Redesigning a two-helix binder surface against CheW

The site on CheW addressed here is chemically mixed. Greasy side chains (I26, I39, V42, I45, V93, I114) lie among charged ones (R43, E44, K46, R68, D113, D116), and stretches of strand and loop backbone offer hydrogen bonds that a binder can use. A good partner must cover the greasy patches, answer the charges and meet the backbone, all from one small surface. CheW itself is the adaptor that links bacterial chemoreceptors to the kinase CheA.

Every structure and every verdict on binding below comes from computation; none has been measured in the laboratory.

The target is the chemotaxis protein CheW from Alphaproteobacteria: MTATSELKSASEAEAPAKGGVPLQFISFRVGQEEYAIDIMSVREIKGWTETTELPNQPEFVRGVVNLRGTIVPIFDLGCRFGLGLTKATPTHVVIIVAVNERTIGLLVDAVSDILDVQSDEIKPVPDVDRTIGSEFLAGIIAAQDGMVVLLSLQNLLSRQVIGETSAVAA
The starting design is a 78-residue minibinder: RRKIRRFKRELERFAREREGRGSPNVQVARLLIRLADNPGLSDEEYVRYVRFVYRLLKNSGDLDAELERDLEEFLREQ

Predicted structure:
């Protein structure tokens, strides 16, 4: 029984998984809301520093930083979600994430928690919500302190978002 | 377990000395304090999360010397 053997190997040190596959996220605050992303995509957590601005970019692209020779674009998530340009200070956080060989920085207000949940604890996003950025929303997790909105890094880094930026630069 | 409680007290002191939202180091310290109080985490899981965030802060070059010492001492004991 291959499936049973593989489950036992993957989680032998823990009690049997209940209701799904264990998943881990790191949560952070943007405005009045808590969001989370896959912890396995996170590479660094650092304080906000001034960026080098790029011409002809959407407002939410705050610019780029040089991380040890790699040029990394910094996205202002609050701005992307319609809250206006973040008034960033050194207490604001840049989360460096990597997905599919692309590295970006996410400007957020603060880092909050690590969430260890089962996949069946992730609830779908309601259809009636047409907020800005709804295409990035992958689910909702009910935490003790309230709801946490799970983001899809794949959708956040989609060709549509990056392609629009690149097309303008050409 | 006893080492986790001592480590938590060290993190609480670090964060208290730097009240407010604070730097990313303070925010991570508070995150680790919250995780220490999470009854759903085993000691082994907690240590893995401590090691993970230590790496994230160290990679960034932003790690406060006092926090770095506390993190490294705790991890060395594991």
């Amino acid at each position: 029984m291959t499936a049973t053997s593989e489950l036992k190997s993957a989680s032998e040190a823990e009690a049997p998984a209940k209701g799904g596959v264990p998943l881990q996220f790191i949560s952070f605050r943007v405005g009045q809301e808590e969001y989370a992303i896959d912890i396995m995509s996170v590479r660094e957590i650092k304080g906000w520093t001034e960026t080098t601005e790029l011409p002809n970019q959407p407002e939410f692209v705050r610019g780029v930083v040089n991380l040890r020779g790699t040029i990394v674009p910094i996205f202002d998530l609050g701005c992307r979600f319609g809250l206006g340009l973040t008034k960033a200070t050194p207490t604001h956080v840049v989360i460096i994430v990597a997905v599919n060989e692309r590295t970006i920085g996410l400007l957020v207000d603060a880092v909050s928690d690590i969430l260890d949940v089962q996949s069946d604890e992730i609830k779908p996003v309601p259809d009636v919500d047409r907020t800005i950025g709804s295409e990035f929303l992958a689910g909702i997790i009910a935490a003790q302190d309230g709801m946490v909105v799970l983001l899809s890094l794949q959708n956040l880094l989609s060709r549509q978002v990056i392609g629009e930026t690149s097309a303008v630069a050409a | 377990r006893r080492k986790i409680r001592r480590f938590k007290r060290e993190l609480e002191r670090f964060a208290r000395e730097r009240e407010g939202r604070g730097s990313p180091n303070v925010q991570v310290a508070r995150l680790l304090i919250r995780l220490a109080d999470n009854p759903g985490l085993s000691d082994e899981e907690y240590v893995r999360y401590v090691r993970f965030v230590y790496r994230l802060l160290k990679n960034s070059g932003d790690l406060d010397a006092e926090l770095e010492r506390d993190l490294e001492e705790f991890l060395r004991e594991q």

The binder meets CheW with its helices 2 and 3. On helix 2, P24 rests against V93, Q27 hydrogen-bonds to the backbone of T91 and V111, L31 covers S112, D113 and I114, R34 forms a salt bridge with D113, and L35 touches I114. On helix 3, E45 lies near D116, Y49 meets Q24, I114 and D116, F52 reaches I39, L56 spans V42 to I45, N59 sits by E44 and R68, and S60 touches K46. This design is the first template, and each trial is judged against the template of the moment.

Trial 1 makes the edit N59L, on helix 3. Predicted binding is far weaker, and the template stays. N59 touches the target's E44, and its backbone hydrogen-bonds to R68. With leucine the model finds no reliable placement for the binder. A likely reason is that a greasy side chain suits this charged, polar neighborhood poorly.

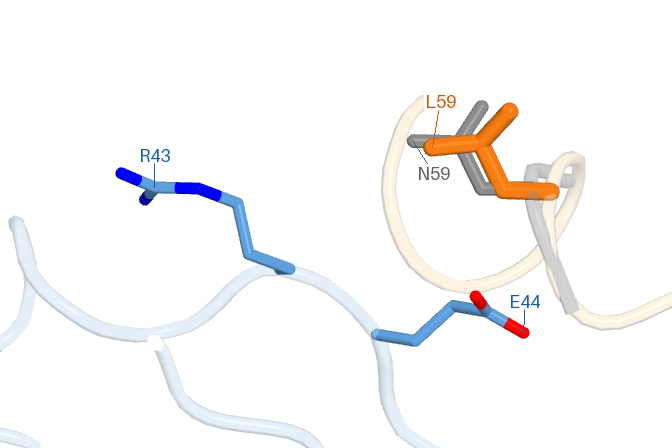
Close-up of N59L with target residues R43 and E44; the old side chain is gray, the new one orange and the target's residues blue. Here and below, any dashes link polar atoms that lie close in one sampled model; the text goes by what most predictions agree on, which may be fewer bonds.

Trial 2 pairs R21V, in the loop before helix 2, with E45P, on helix 3. The double variant is a poorer predicted binder, so the template is kept. R21 only grazes T91, D109 and A110, and V21 holds no lasting contact. E45 sits near D116, a like charge, yet removing it brings no predicted gain here. Proline tends to disrupt helices, which may contribute, but the two edits cannot be separated.

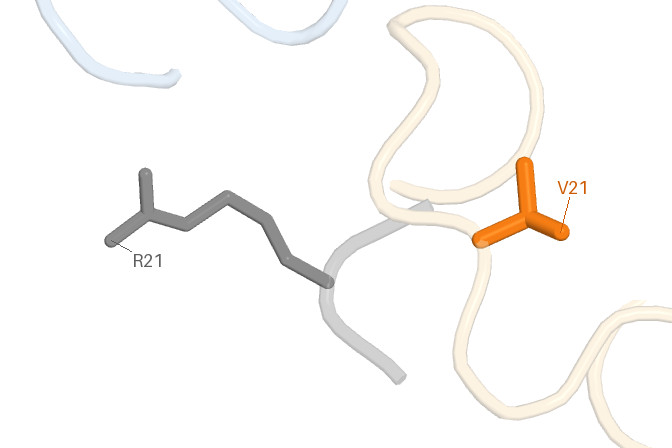
Close-up of R21V, with the old binder laid onto the new pose; no target residue is close enough to be drawn.

Trial 3 tests R34H, on helix 2. It underperforms the template by a wide margin in silico and is dropped. R34 makes a salt bridge with the target's D113, and with histidine the predicted complex loses its defined arrangement. Histidine is shorter and often uncharged, so it is probably a weaker partner for an acidic residue.

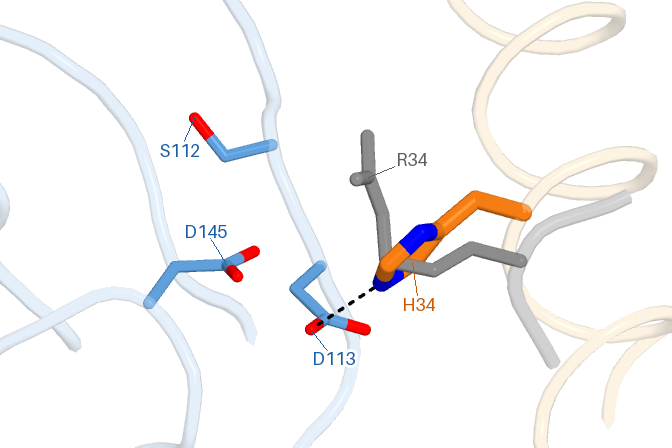
Close-up of R34H with target residues S112, D113 and D145.

Trial 4 makes the edit Y49H, in the middle of helix 3. The variant is predicted to bind better and becomes the new template. Y49 touches Q24 and I114 and hydrogen-bonds to D116. H49 keeps I114 and the bond to D116 but gives up Q24, while the binder's F52 now also reaches I114. Histidine is smaller than tyrosine and can carry a positive charge, which may suit a spot beside D116.

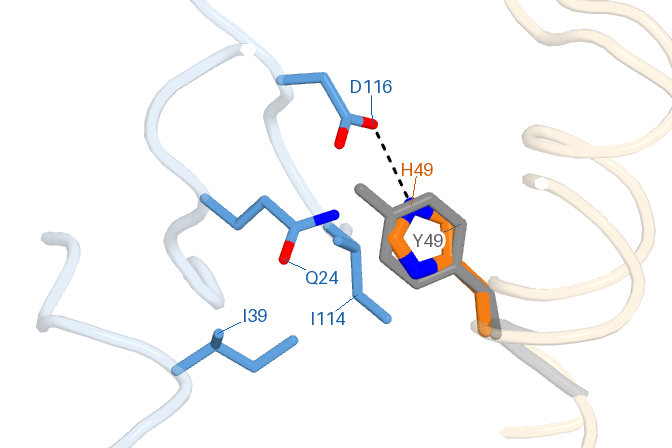
Close-up of Y49H with target residues Q24, I39, I114 and D116.

Trial 5 returns to helix 2 with R34M. Predicted binding is far weaker, and the template with H49 remains. In that template R34 forms salt bridges with both D113 and D145. Methionine is long but uncharged and cannot replace them, which probably explains why the model no longer docks the binder with any certainty.

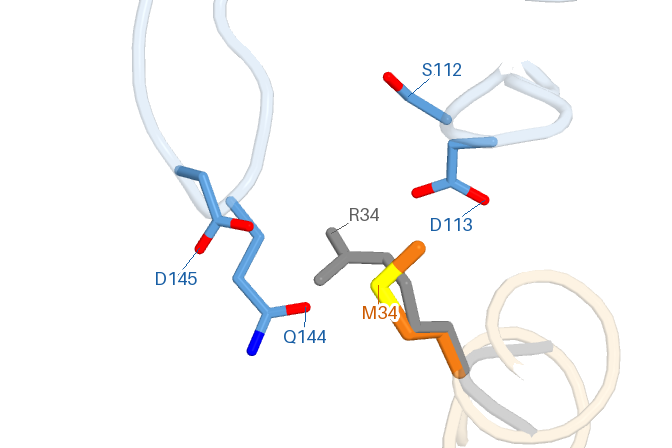
Close-up of R34M, laid onto the earlier design's pose, with target residues S112, D113, Q144 and D145.

Trial 6 joins L35V, on helix 2, to N59E, on helix 3. The pair performs about level with the template in silico, so nothing is carried forward. V35 keeps the contact with I114. At 59, the side chain's hydrogen bond to the backbone of R43 is lost, while E59 gains a salt bridge with R68 and sits close to E44, a like charge. These gains and losses may roughly cancel.

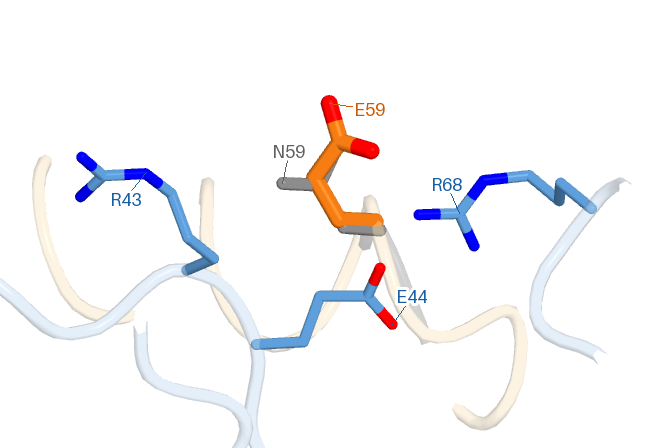
Close-up of N59E with target residues R43, E44 and R68.

Trial 7 combines L41T, in a loop, with F52A, on helix 3. This is a much poorer predicted binder, and the template stands. L41 merely brushes D116, and T41 loses even that. F52 covers I39 and I114, whereas A52 has only faint contact with Q24 and I39. The lost greasy surface at 52 is the larger visible change, though the trial does not isolate it.

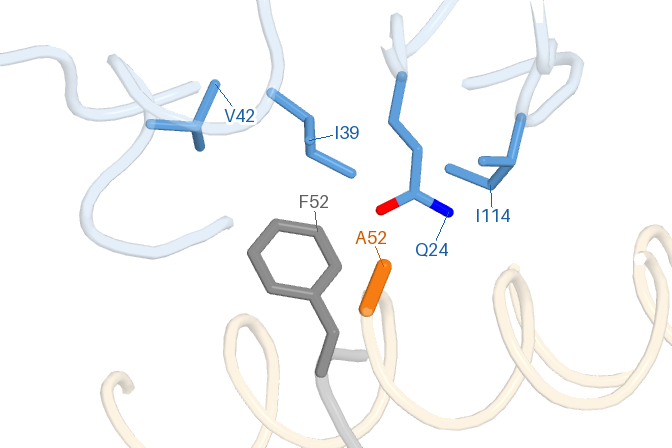
Close-up of F52A with target residues Q24, I39, V42 and I114.

Trial 8 changes two helix 2 residues together, P24I/Q27G. The variant is predicted to bind worse and is set aside. I24 keeps K46, G47 and V93 and adds I45. G27, having no side chain, gives up the hydrogen bonds to the backbone of T91 and V111. Several new contacts appear elsewhere, including D62 with K46, but they do not rescue the prediction. The loss at 27 is a plausible cause, not a proven one.

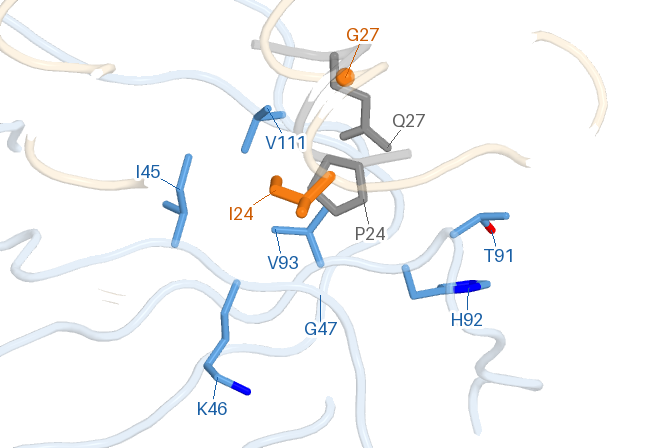
Close-up of P24I/Q27G with target residues I45, K46, G47, T91, H92, V93 and V111.

Trial 9 makes Q27E alone. It falls far behind the template in predicted binding, and the template is unchanged. Q27 hydrogen-bonds to the backbone of T91 and V111 and lies against A110 and V111. Glutamate is nearly the same size, but no trustworthy pose survives. The likely culprit is the negative charge in place of a neutral amide.

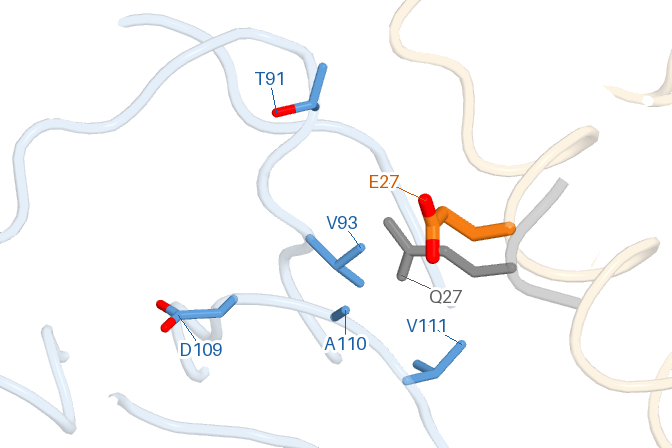
Close-up of Q27E with target residues T91, V93, D109, A110 and V111.

Trial 10 pairs L56V with N59D, about one turn apart on helix 3. Together they outperform the template in silico, and both are carried forward with H49. V56 still touches V42, R43, E44 and I45, and its backbone now hydrogen-bonds to that of I45. D59 keeps E44 and the backbone bond to R68 but loses the side chain's bond to the backbone of R43. The new bond at 56 may help; the share owed to each edit is unknown.

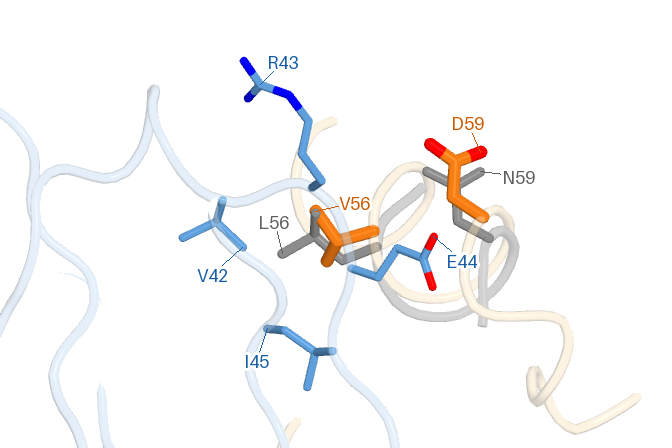
Close-up of L56V/N59D with target residues V42, R43, E44 and I45.

Trial 11 tries F52V/D59N, both on helix 3. Predicted binding is weaker, and the template holds. F52 touches I39, V42 and I114, while the smaller V52 keeps only I39. N59 regains the bond to the backbone of R43, but the backbone bond to R68 disappears. Lost greasy contact at 52 probably matters, though the change at 59 may share the blame.

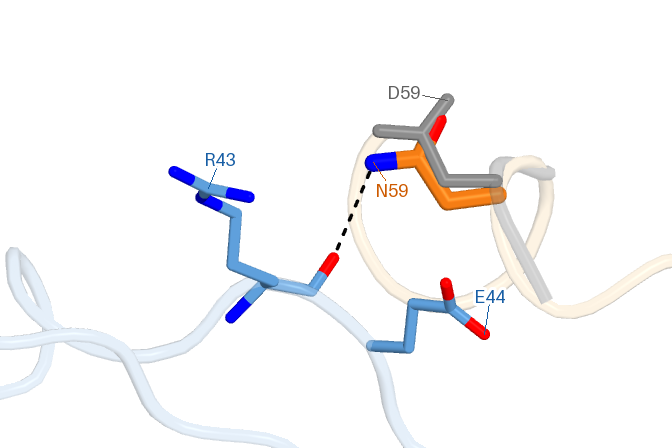
Close-up of D59N with target residues R43 and E44.

Trial 12 makes the edit L57F, on helix 3. The variant is predicted to bind about as well as the template, which is therefore retained. L57 hardly meets I45, and the larger F57 covers it properly. Meanwhile P24 loses K46 and G47, and D59 loses E44. The added greasy contact seems to be paid for elsewhere.

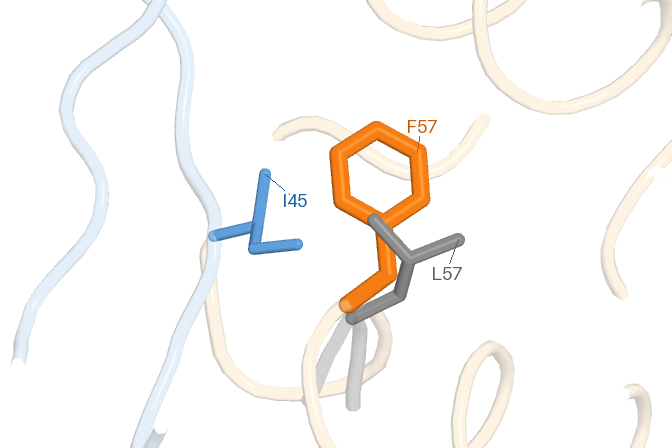
Close-up of L57F with target residue I45.

Trial 13 combines Q27N, on helix 2, with D62Y, in a loop. It is a far poorer predicted binder, and the template stays. Asparagine keeps the amide of Q27 but is shorter, so it may not reach the backbone of T91 and V111. D62 has only slight contact with G47. The modelled interface becomes too uncertain to read, and the two edits are not separated.

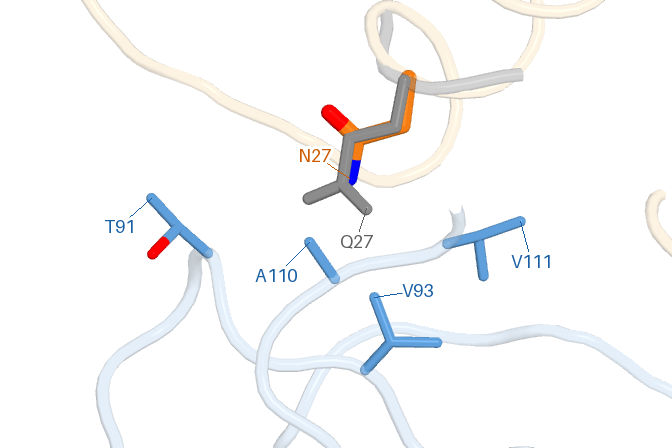
Close-up of Q27N, laid onto the earlier design's pose, with target residues T91, V93, A110 and V111.

Trial 14 puts Q27N together with L31M, one turn along helix 2. The result is much weaker predicted binding, and neither edit is kept. L31 covers S112, D113 and I114, and Q27 holds the backbone nearby. Again the model gives no dependable pose. Methionine is also greasy, so the shortened amide is the likelier problem, but L31M is never tested alone.

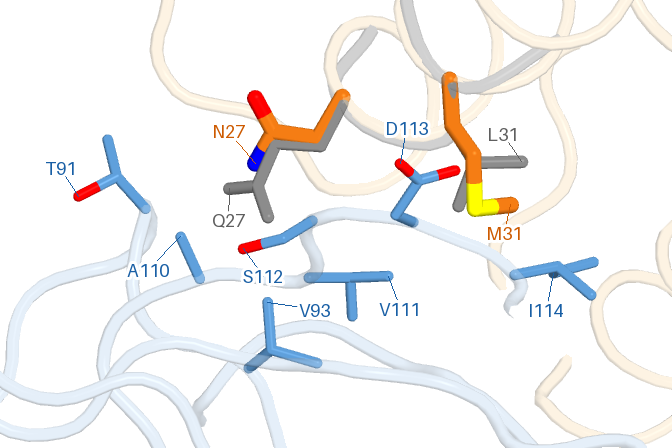
Close-up of Q27N/L31M, laid onto the earlier design's pose, with target residues T91, V93, A110, V111, S112, D113 and I114.

Trial 15 edits helix 3 with V56I/D59Y. The variant underperforms the template severely in silico and is rejected. I56 keeps every contact of V56, including the backbone bond to I45. Y59 still touches E44 but loses the backbone bond to R68. That points toward the bulky ring at 59, yet the contacts alone do not account for so large a drop.

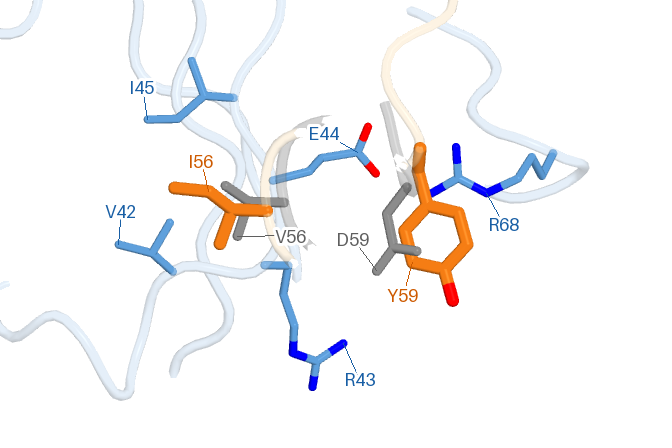
Close-up of V56I/D59Y with target residues V42, R43, E44, I45 and R68.

Trial 16 places methionine on both helices, Q27M/F52M. It is predicted to bind far worse, and the template is untouched. M27 is roughly as long as glutamine but has no amide to hydrogen-bond to the backbone of T91 and V111. M52 replaces an aromatic ring that covers I39, V42 and I114. The predicted complex loses its definition, and either edit could be responsible.

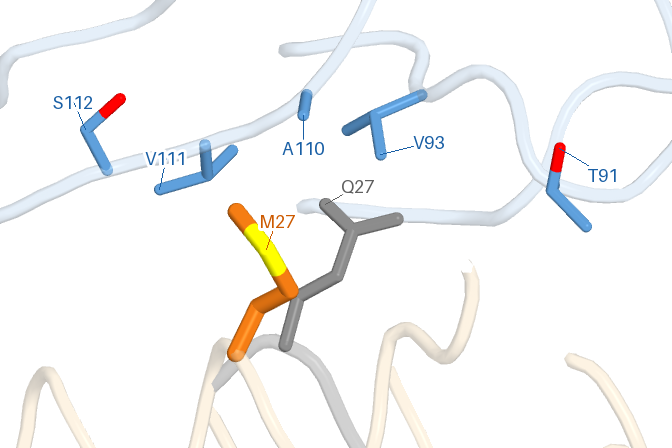
Close-up of Q27M with target residues T91, V93, A110, V111 and S112.

Trial 17 pairs R48L with D59N, on helix 3. The double variant is a poorer predicted binder, and the template stays as it was. R48 has only passing contact with Q24, and L48 has none that lasts. N59 keeps E44 and the backbone bond to R68, and even adds a bond to the backbone of R43. The contacts therefore do not explain the decline.

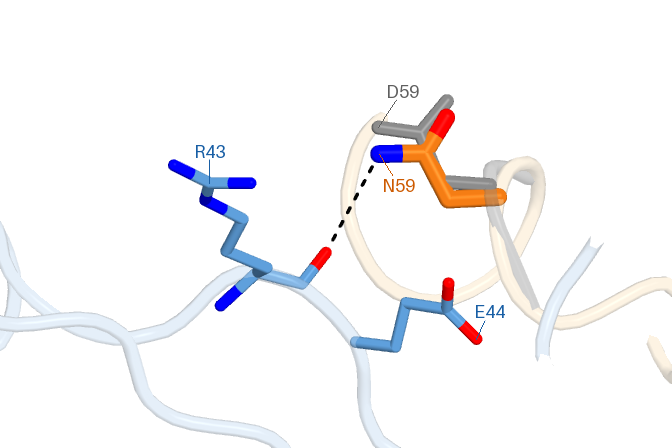
Close-up of D59N with target residues R43 and E44.

The best design is the template set in trial 10, which carries Y49H, L56V and N59D. Its predicted binding is far stronger than the starting design's, and its modelled interface is confident.

The final sequence is: RRKIRRFKRELERFAREREGRGSPNVQVARLLIRLADNPGLSDEEYVRHVRFVYRVLKDSGDLDAELERDLEEFLREQ

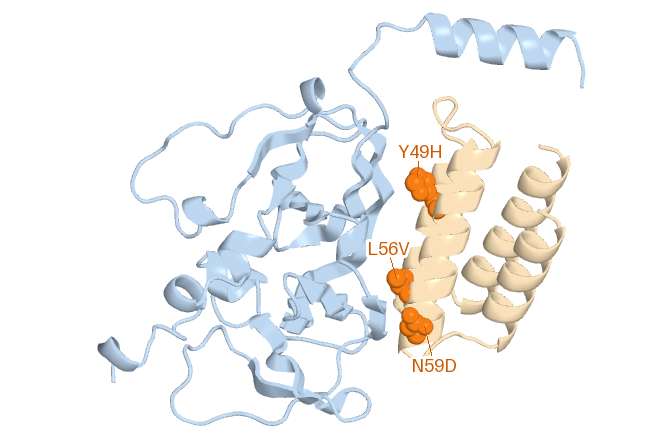
The whole final complex, with the target pale blue, the binder pale orange and the side chains that differ from the start shown as orange spheres.

What the predictions favor on this target is a polar grip from helix 2 and a mostly greasy cover from helix 3. Position 27 wants glutamine, a neutral amide long enough to reach the backbone of T91 and V111: glutamate fails alone, and glycine, asparagine and methionine fail in pairs. Position 34 wants arginine beside D113, since histidine and methionine each fail alone. Position 49 favors histidine over tyrosine next to D116, the clearest single gain. Position 52 appears to want a large aromatic side chain over I39, V42 and I114; alanine, valine and methionine all do worse, though always alongside another edit. Position 56 accepts a branched greasy residue against V42 to I45, and valine belongs to the best pair. Position 59 favors a small polar or acidic residue: aspartate is in the best design, glutamate is tolerated in a pair, leucine fails alone, and tyrosine fails in company. L31 and L35 supply greasy contact around I114, where valine at 35 seems acceptable. Above all, avoid losing the charge at 34, altering the amide at 27, or placing greasy bulk at 59.